# Side-chain changes in a minibinder against an Aureimonas phosphohistidine phosphatase

The surface covered by the binder on this Aureimonas phosphohistidine phosphatase was built largely from loops and helices. It included a cluster of arginines and histidines, a tryptophan, a proline and some acidic side chains.

Target sequence: MTSERTVHILRHAHSSWAVPGQRDHQRVLDDRGRADAVRMAEEAHAIGSRVGMVVCSTAVRARQTLDLFRRALPQDVPVRFSDELYALGRAAYVGEIDAFAGPGELLLVGHNPTIEDLALHLCEGDETSQRLLRSGVGTSNWLTIDLNAGTSQRGRLRVLLKP

Starting binder, 67 residues: MEEEIVIKLYVPKELAEEVREELKEKFKELFKELGFEFDDNGDEDPDDSAYYFKKGNKTIIVKIYFI

Folding the sequences together gives this model.
Amino acid sequence: MTSERTVHILRHAHSSWAVPGQRDHQRVLDDRGRADAVRMAEEAHAIGSRVGMVVCSTAVRARQTLDLFRRALPQDVPVRFSDELYALGRAAYVGEIDAFAGPGELLLVGHNPTIEDLALHLCEGDETSQRLLRSGVGTSNWLTIDLNAGTSQRGRLRVLLKP
Amino acid sequence: MEEEIVIKLYVPKELAEEVREELKEKFKELFKELGFEFDDNGDEDPDDSAYYFKKGNKTIIVKIYFI
């Protein structure tokens, strides 16, 4: 008997270039990024996602993106911030997916190229998903991936929202 | 059926400010000579950029990752 899980992945919104002396971790959203995030939050809300927990990169641009998405999420959804989603690769994201036990569905907020790598990995073996992901995952893109029970490598991209 | 060709470049973050615009313009010149039109709705984020070039049912996507 198998049960399916659903994971949501959000790439942070469009961000400014670093100013001299600014650390990459501290870069912020620009005007385009803020506008895109507001619009995408409305779209994510409209599809009725059932987010039960958020794990978000500690990077400022990711936190700012999440702040703009808060209205699309359940009011009291737990949020945890992770340096590993900023600093490490796909394994950090897979680890969060594997550890999540509900209730509801996990939302991960993070960065490229890792998010693209993750999505392709999760949807390995699903030709339609692979084709939809070939153009990449842009800033403010929201992905919903349905996973087969017991493996994160046999999923299907159900939703891909772009600003 | 759409045909997509994806070109991926990995550029050190330290060089991004120096080379990003030049790379963008060189790819625009190259693919214009091949009959592709630049799609100005691409994504230019400091973490990566995506530039789209279209000709009929063919798309060339240049992804530049700043790592």

Every structure and binding outcome described here was computed rather than measured. Each variant was made from the best design up to that point, called the reference, and compared with it.

## A50R

Put simply, A50R was predicted to make the binder stick more tightly. The alanine, on the binder's third strand, had no lasting contact with the target, whereas arginine just reached the target's S135, G136, V137 and G138. Binder D45 also gained packing against target H14. The longer side chain may have helped by spanning a gap, although its contacts were light. The change was carried forward.

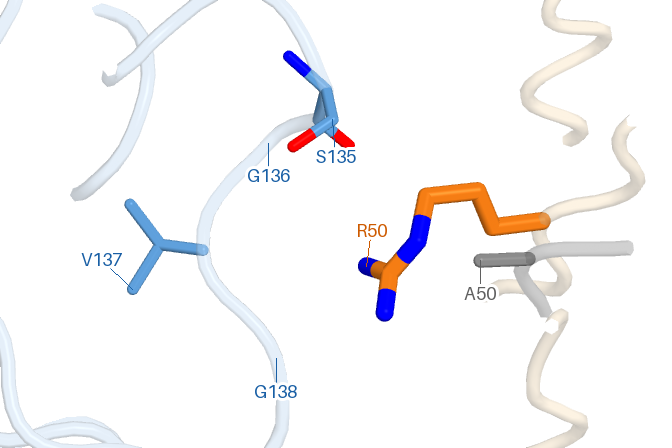
A50R beside target S135, G136, V137 and G138, with the old side chain in gray, the new one in orange and target residues in blue. Only one of the repeated predictions is pictured each time, with dashes for its possible hydrogen bonds; the text counts only contacts that most of the models share.

## D45T

With D45T, the modelled binder was likely tighter than the reference. On the second strand, aspartate had formed a salt bridge with target R11 and rested against H14 and T139. Threonine kept the packing without the bridge, and binder D47 lost a hydrogen bond to target H12. These losses did not explain the improvement. T45 became part of the reference.

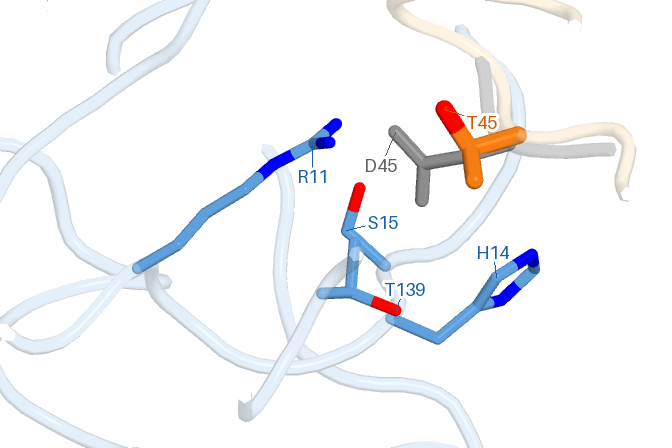
D45T with target R11, H14, S15 and T139.

## Y65W

The thing to know about Y65W is that it greatly weakened the predicted interaction. Tyrosine on the fourth strand had lain against target P113 and E116 and hydrogen-bonded to E116. With tryptophan, the binder could not be placed reliably on the target. The larger ring, lacking tyrosine's hydroxyl, may have been unable to reproduce that fit. Y65 stayed.

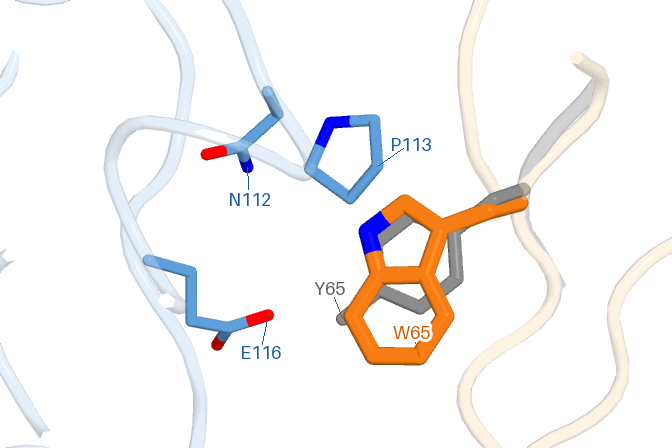
Y65W near target N112, P113 and E116.

## R20Q

The computed consequence of R20Q was stronger binding. In the binder's helix, both arginine and glutamine packed against target W17. After the change, binder A16 and E17 also met W17, while binder Y10 lost contact with target P113. The shorter, neutral side chain perhaps let the helix settle closer to the tryptophan. This variant became the reference.

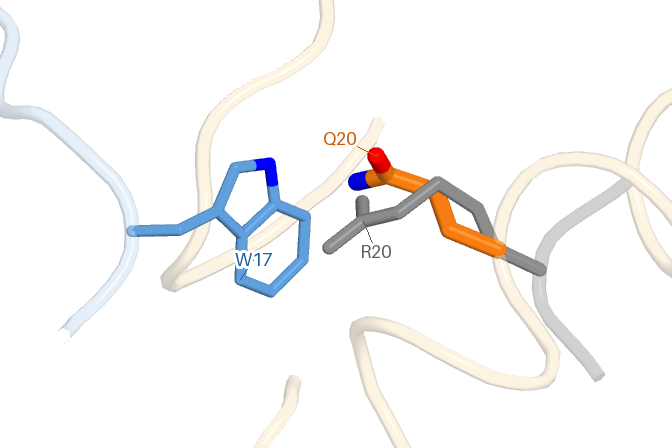
R20Q and target W17.

## Q20Y

Set against the reference, Q20Y fell far short in predicted binding. An aromatic ring might seem a natural partner for target W17, but tyrosine made no stable target contact where glutamine had packed. Binder Y10 regained its contact with target P113, evidently without compensating. The bulky, rigid ring may not have fitted beside W17, and Q20 was retained.

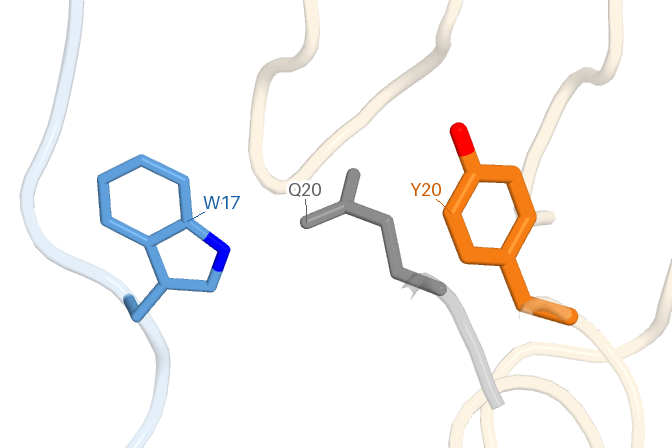
Q20Y and target W17.

## K13E

Variant K13E showed a large loss in computed affinity. This helix lysine had packed against target D24 and formed a salt bridge with it, despite lying near the positive R27 and R61. Glutamate instead placed a negative charge beside D24, making repulsion a plausible cause. Binder K63 also lost a hydrogen bond to the backbone of target R134. The change was dropped.

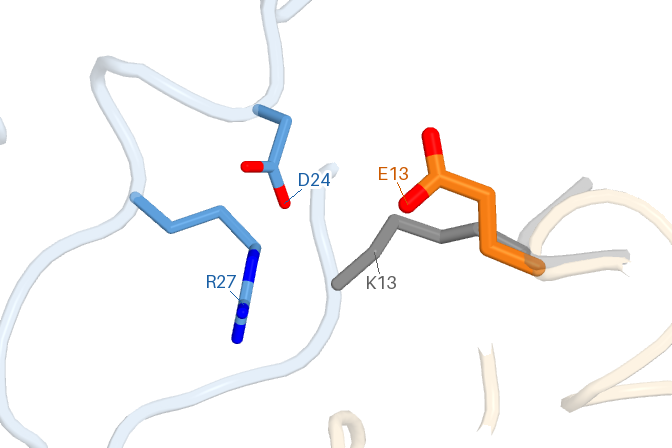
K13E near target D24 and R27.

## T45D

In short, T45D was expected to leave the binder sticking about as tightly as before. Threonine had packed against target H14. The restored aspartate kept that contact and added a salt bridge to target R11, packing against T139 and a hydrogen bond to the S15 backbone.

The extra polar contacts brought no clear benefit, perhaps because stripping water from a carboxylate is costly. Threonine's earlier advantage did not reappear in this background either, but T45 remained in the reference.

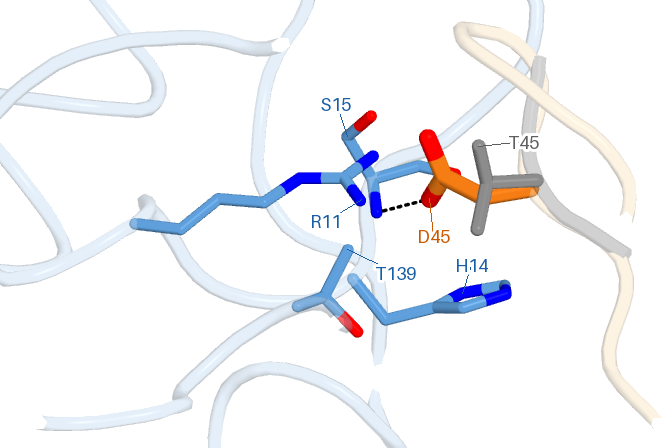
T45D with target R11, H14, S15 and T139.

## E44A/R50K

The result of E44A/R50K was essentially preserved binding in the prediction. Binder position 44, on the second strand, hydrogen-bonded to target H14 through its backbone, which alanine could do as well as glutamate. At position 50, lysine kept arginine's packing against target S135 and added a hydrogen bond to its backbone. The pair was probably tolerated because the existing contacts survived. Neither change was adopted.

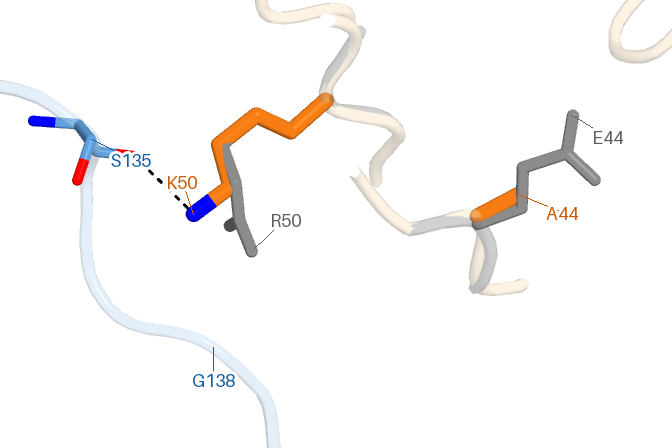
E44A/R50K with target S135 and G138.

## D43E/Y52E

The pair D43E/Y52E roughly matched the reference in modelled binding. On the second strand, the longer glutamate kept aspartate's salt bridge to target R32, packed against H14 and T139, and hydrogen-bonded to the side chain and backbone of T139. On the third strand, E52 lost tyrosine's contact with target S135. A gain and a loss may have cancelled, though this variant could not separate them. The reference stood.

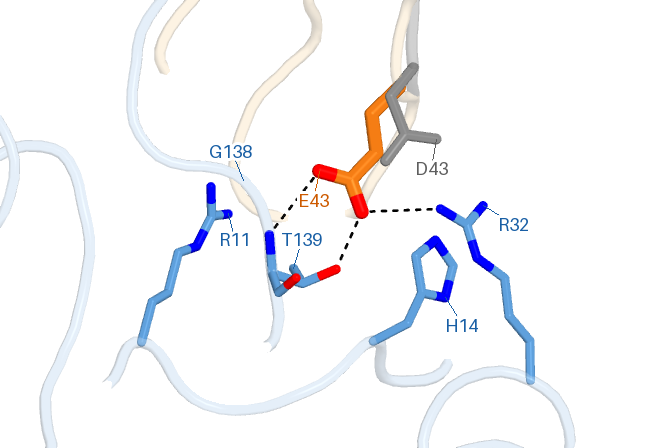
D43E, from D43E/Y52E, with target R11, H14, R32, G138 and T139.

## P46D

Variant P46D suffered a steep fall in predicted affinity. Proline, in the loop between the second and third strands, had rested against target S15 and W17. Aspartate hydrogen-bonded to S15 and formed salt bridges with target R27 and R61, while binder T45 and D47 gained polar contacts with target R11.

However, neither position 46 nor binder Q20 still packed against W17. The new charge pairs apparently could not replace that packing, or the restraint that proline puts on a backbone. P46 was kept.

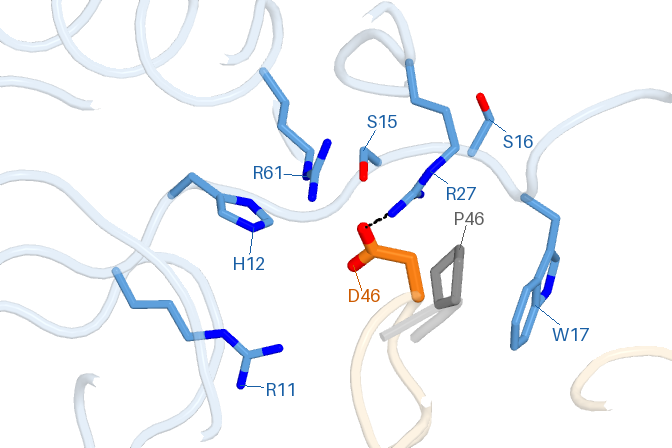
P46D among target R11, S15, W17, R27 and R61.

## T45K

Put simply, T45K was predicted to make the binder stick far less tightly. Threonine had lain against target H14, but the lysine variant gave no trustworthy bound arrangement from which to read contacts. Since both threonine and aspartate were tolerated, a long, positive side chain near target R11 was a plausible problem. The change was discarded.

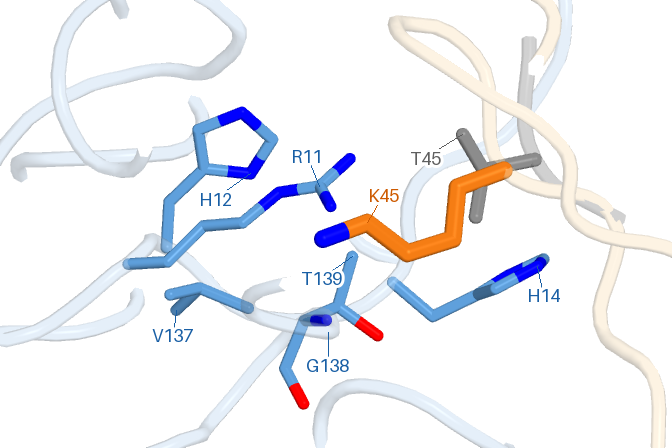
T45K laid onto the earlier design's pose, near target R11, H12, H14 and T139.

## D43E/Y52F

With D43E/Y52F, computed binding was likely tighter than that of the reference. E43 retained the salt bridge to target R32, added packing against H14, R32 and T139, and hydrogen-bonded to T139. Phenylalanine preserved tyrosine's contact with target S135, although binder R50 no longer packed there.

This variant differed from D43E/Y52E only at position 52, suggesting that a ring suited that site better than a carboxylate. Neither change was tested alone, so the gain belonged to the pair, and both were carried forward.

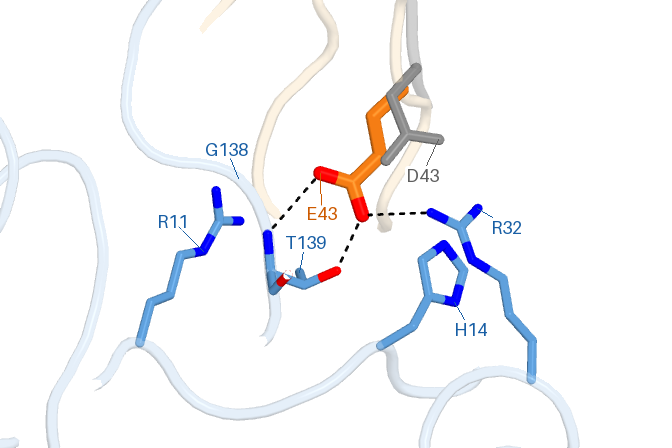
D43E, from D43E/Y52F, with target R11, H14, R32, G138 and T139.

## P46H

The main point about P46H is that it sharply weakened the modelled interaction. Proline had packed against target S15, W17 and R27. Histidine kept W17 and R27 but lost S15, while binder T45 gained a hydrogen bond to target R11. Touching W17 was therefore not enough. Together with P46D, this suggested that proline's compact shape or its hold on the loop mattered. P46 stayed.

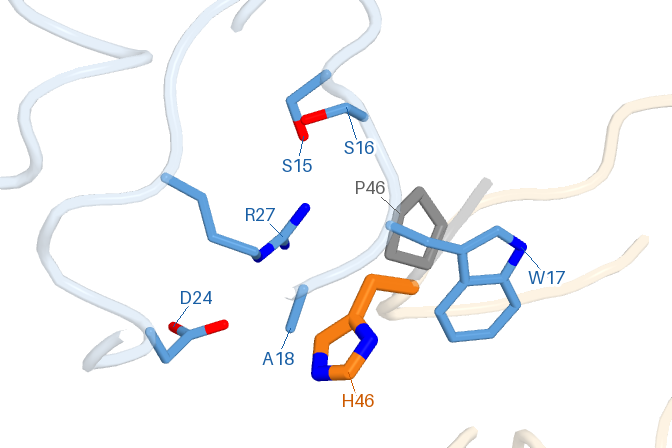
P46H near target S15, S16, W17 and R27.

## D47S

The predicted consequence of D47S was much weaker binding. This loop aspartate had formed salt bridges with target R27 and R61, despite the nearby negative D24. Serine offered only a hydrogen bond to target R11. Other contacts shifted too: binder R50 paired with target E116 but approached the positive R11, and binder E43 lost packing against target H14 and R32. Removing the charge that faced the arginines was the likeliest cause, and D47 was retained.

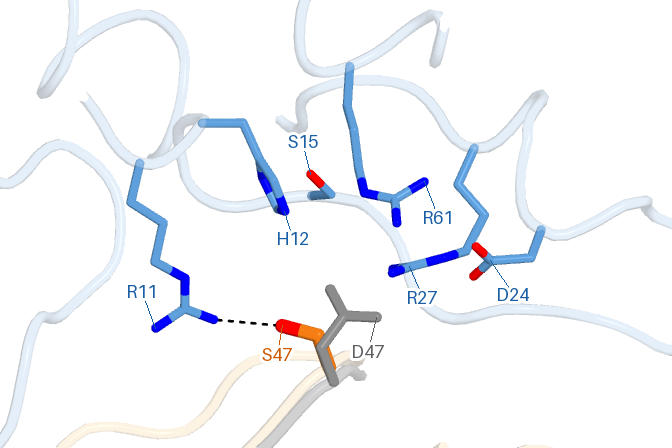
D47S among target R11, D24, R27 and R61.

## K13G

Compared with the reference, K13G came out about level in computed binding. Glycine lost the salt bridge to target D24, but also removed a positive charge from the vicinity of target R61. The bridge thus appeared dispensable, which suggested that K13E had suffered mainly from introducing an acid. The reference kept K13.

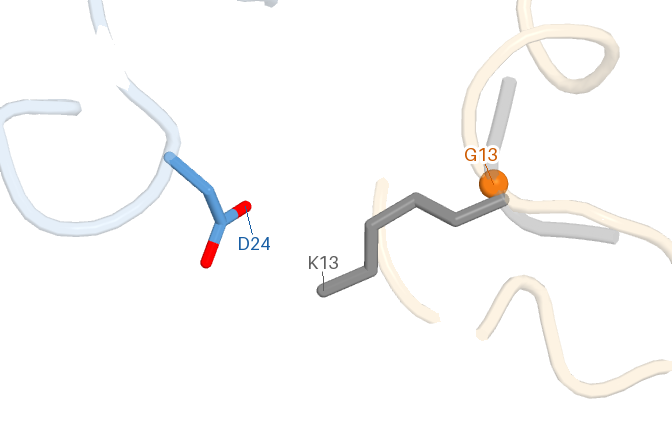
K13G and target D24.

## D47E

Variant D47E showed a loss in predicted affinity. Glutamate kept the salt bridges to target R27 and R61, remained near D24 and added a bridge to R11. Binder T45 also gained a hydrogen bond to R11, but binder K13 lost its bridge to D24, and binder K63 its packing against target S135. The extra length may have disturbed the surrounding fit even though the charge was conserved. The change was not kept.

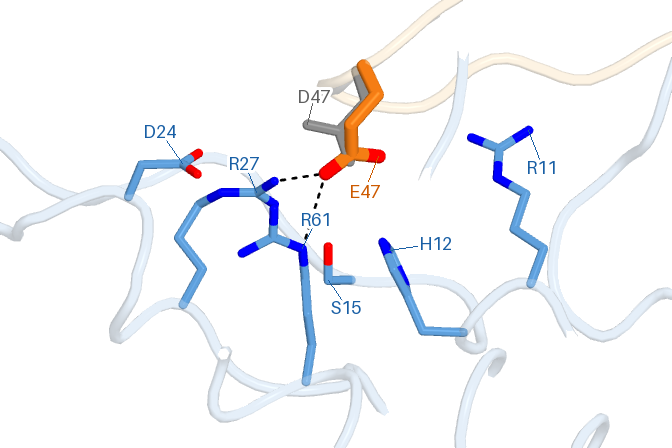
D47E among target R11, D24, R27 and R61.

## E43G/T45N

In plain terms, E43G/T45N was expected to make the binder stick less tightly. Glycine gave up all of glutamate's contacts with target H14, R32 and T139. Asparagine kept threonine's packing against H14 and added a hydrogen bond to target R11. The contacts pointed to position 43, but the pair alone could not establish that. The reference was unchanged.

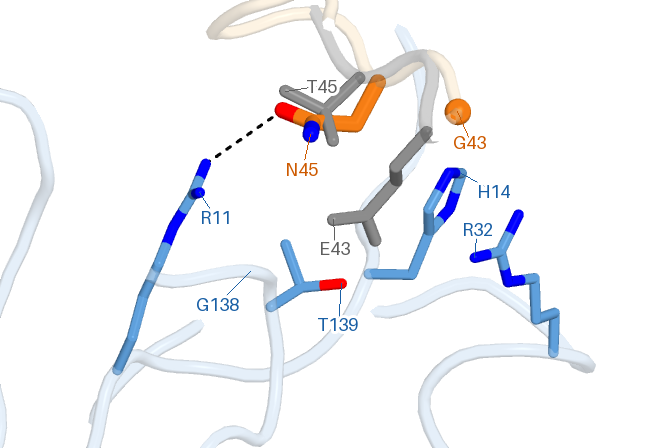
E43G/T45N with target R11, H14, R32, G138 and T139.

## E43G

With E43G alone, the modelled binder was likely looser than the reference. The salt bridge to target R32, the hydrogen bonding to T139 and the surrounding packing disappeared again, and glycine may also have made the strand more flexible. Replacing E43 was thus enough to cause a loss without T45N, and the glutamate stayed.

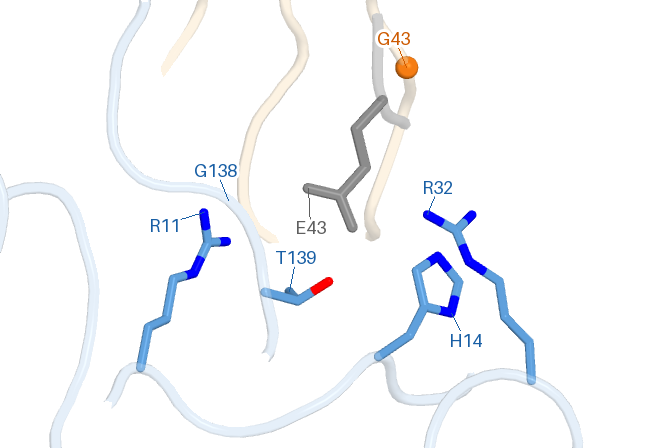
E43G with target R11, H14, R32, G138 and T139.

## R20Q/D43E/D45T/A50R/Y52F

The best design overall combined these five changes. Its predicted binding was far better than that of the starting binder, and its interface was modelled with confidence.

Final sequence: MEEEIVIKLYVPKELAEEVQEELKEKFKELFKELGFEFDDNGEETPDDSRYFFKKGNKTIIVKIYFI

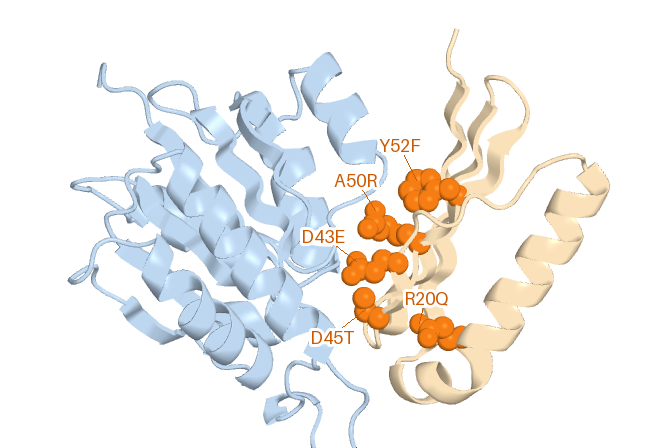
The whole final complex, with the target in pale blue, the binder in pale orange and side chains that differ from the start as orange spheres.

## What this target wanted from a binder

The predictions favored a closely fitted stretch from binder positions 43 to 47. This meant glutamate at 43 to reach target R32 and T139, a short side chain such as threonine or aspartate at 45 against H14, proline at 46 against S15 and W17, and aspartate at 47 facing R27 and R61. Position 44 made its contact through the backbone.

Around that stretch, they favored glutamine at binder position 20 against target W17, and tyrosine at 65 against P113 and E116. Near target S135, the preference appeared to be for a long, basic side chain at binder position 50 and an aromatic ring at 52. Position 13 accepted lysine or glycine.

The predictions argued against glutamate at binder position 13, tyrosine at 20, glycine at 43, lysine at 45 and tryptophan at 65, and against every replacement tried for P46 or D47. Additional salt bridges were a poor guide to predicted affinity, which seemed to depend on side-chain length and shape as well as charge.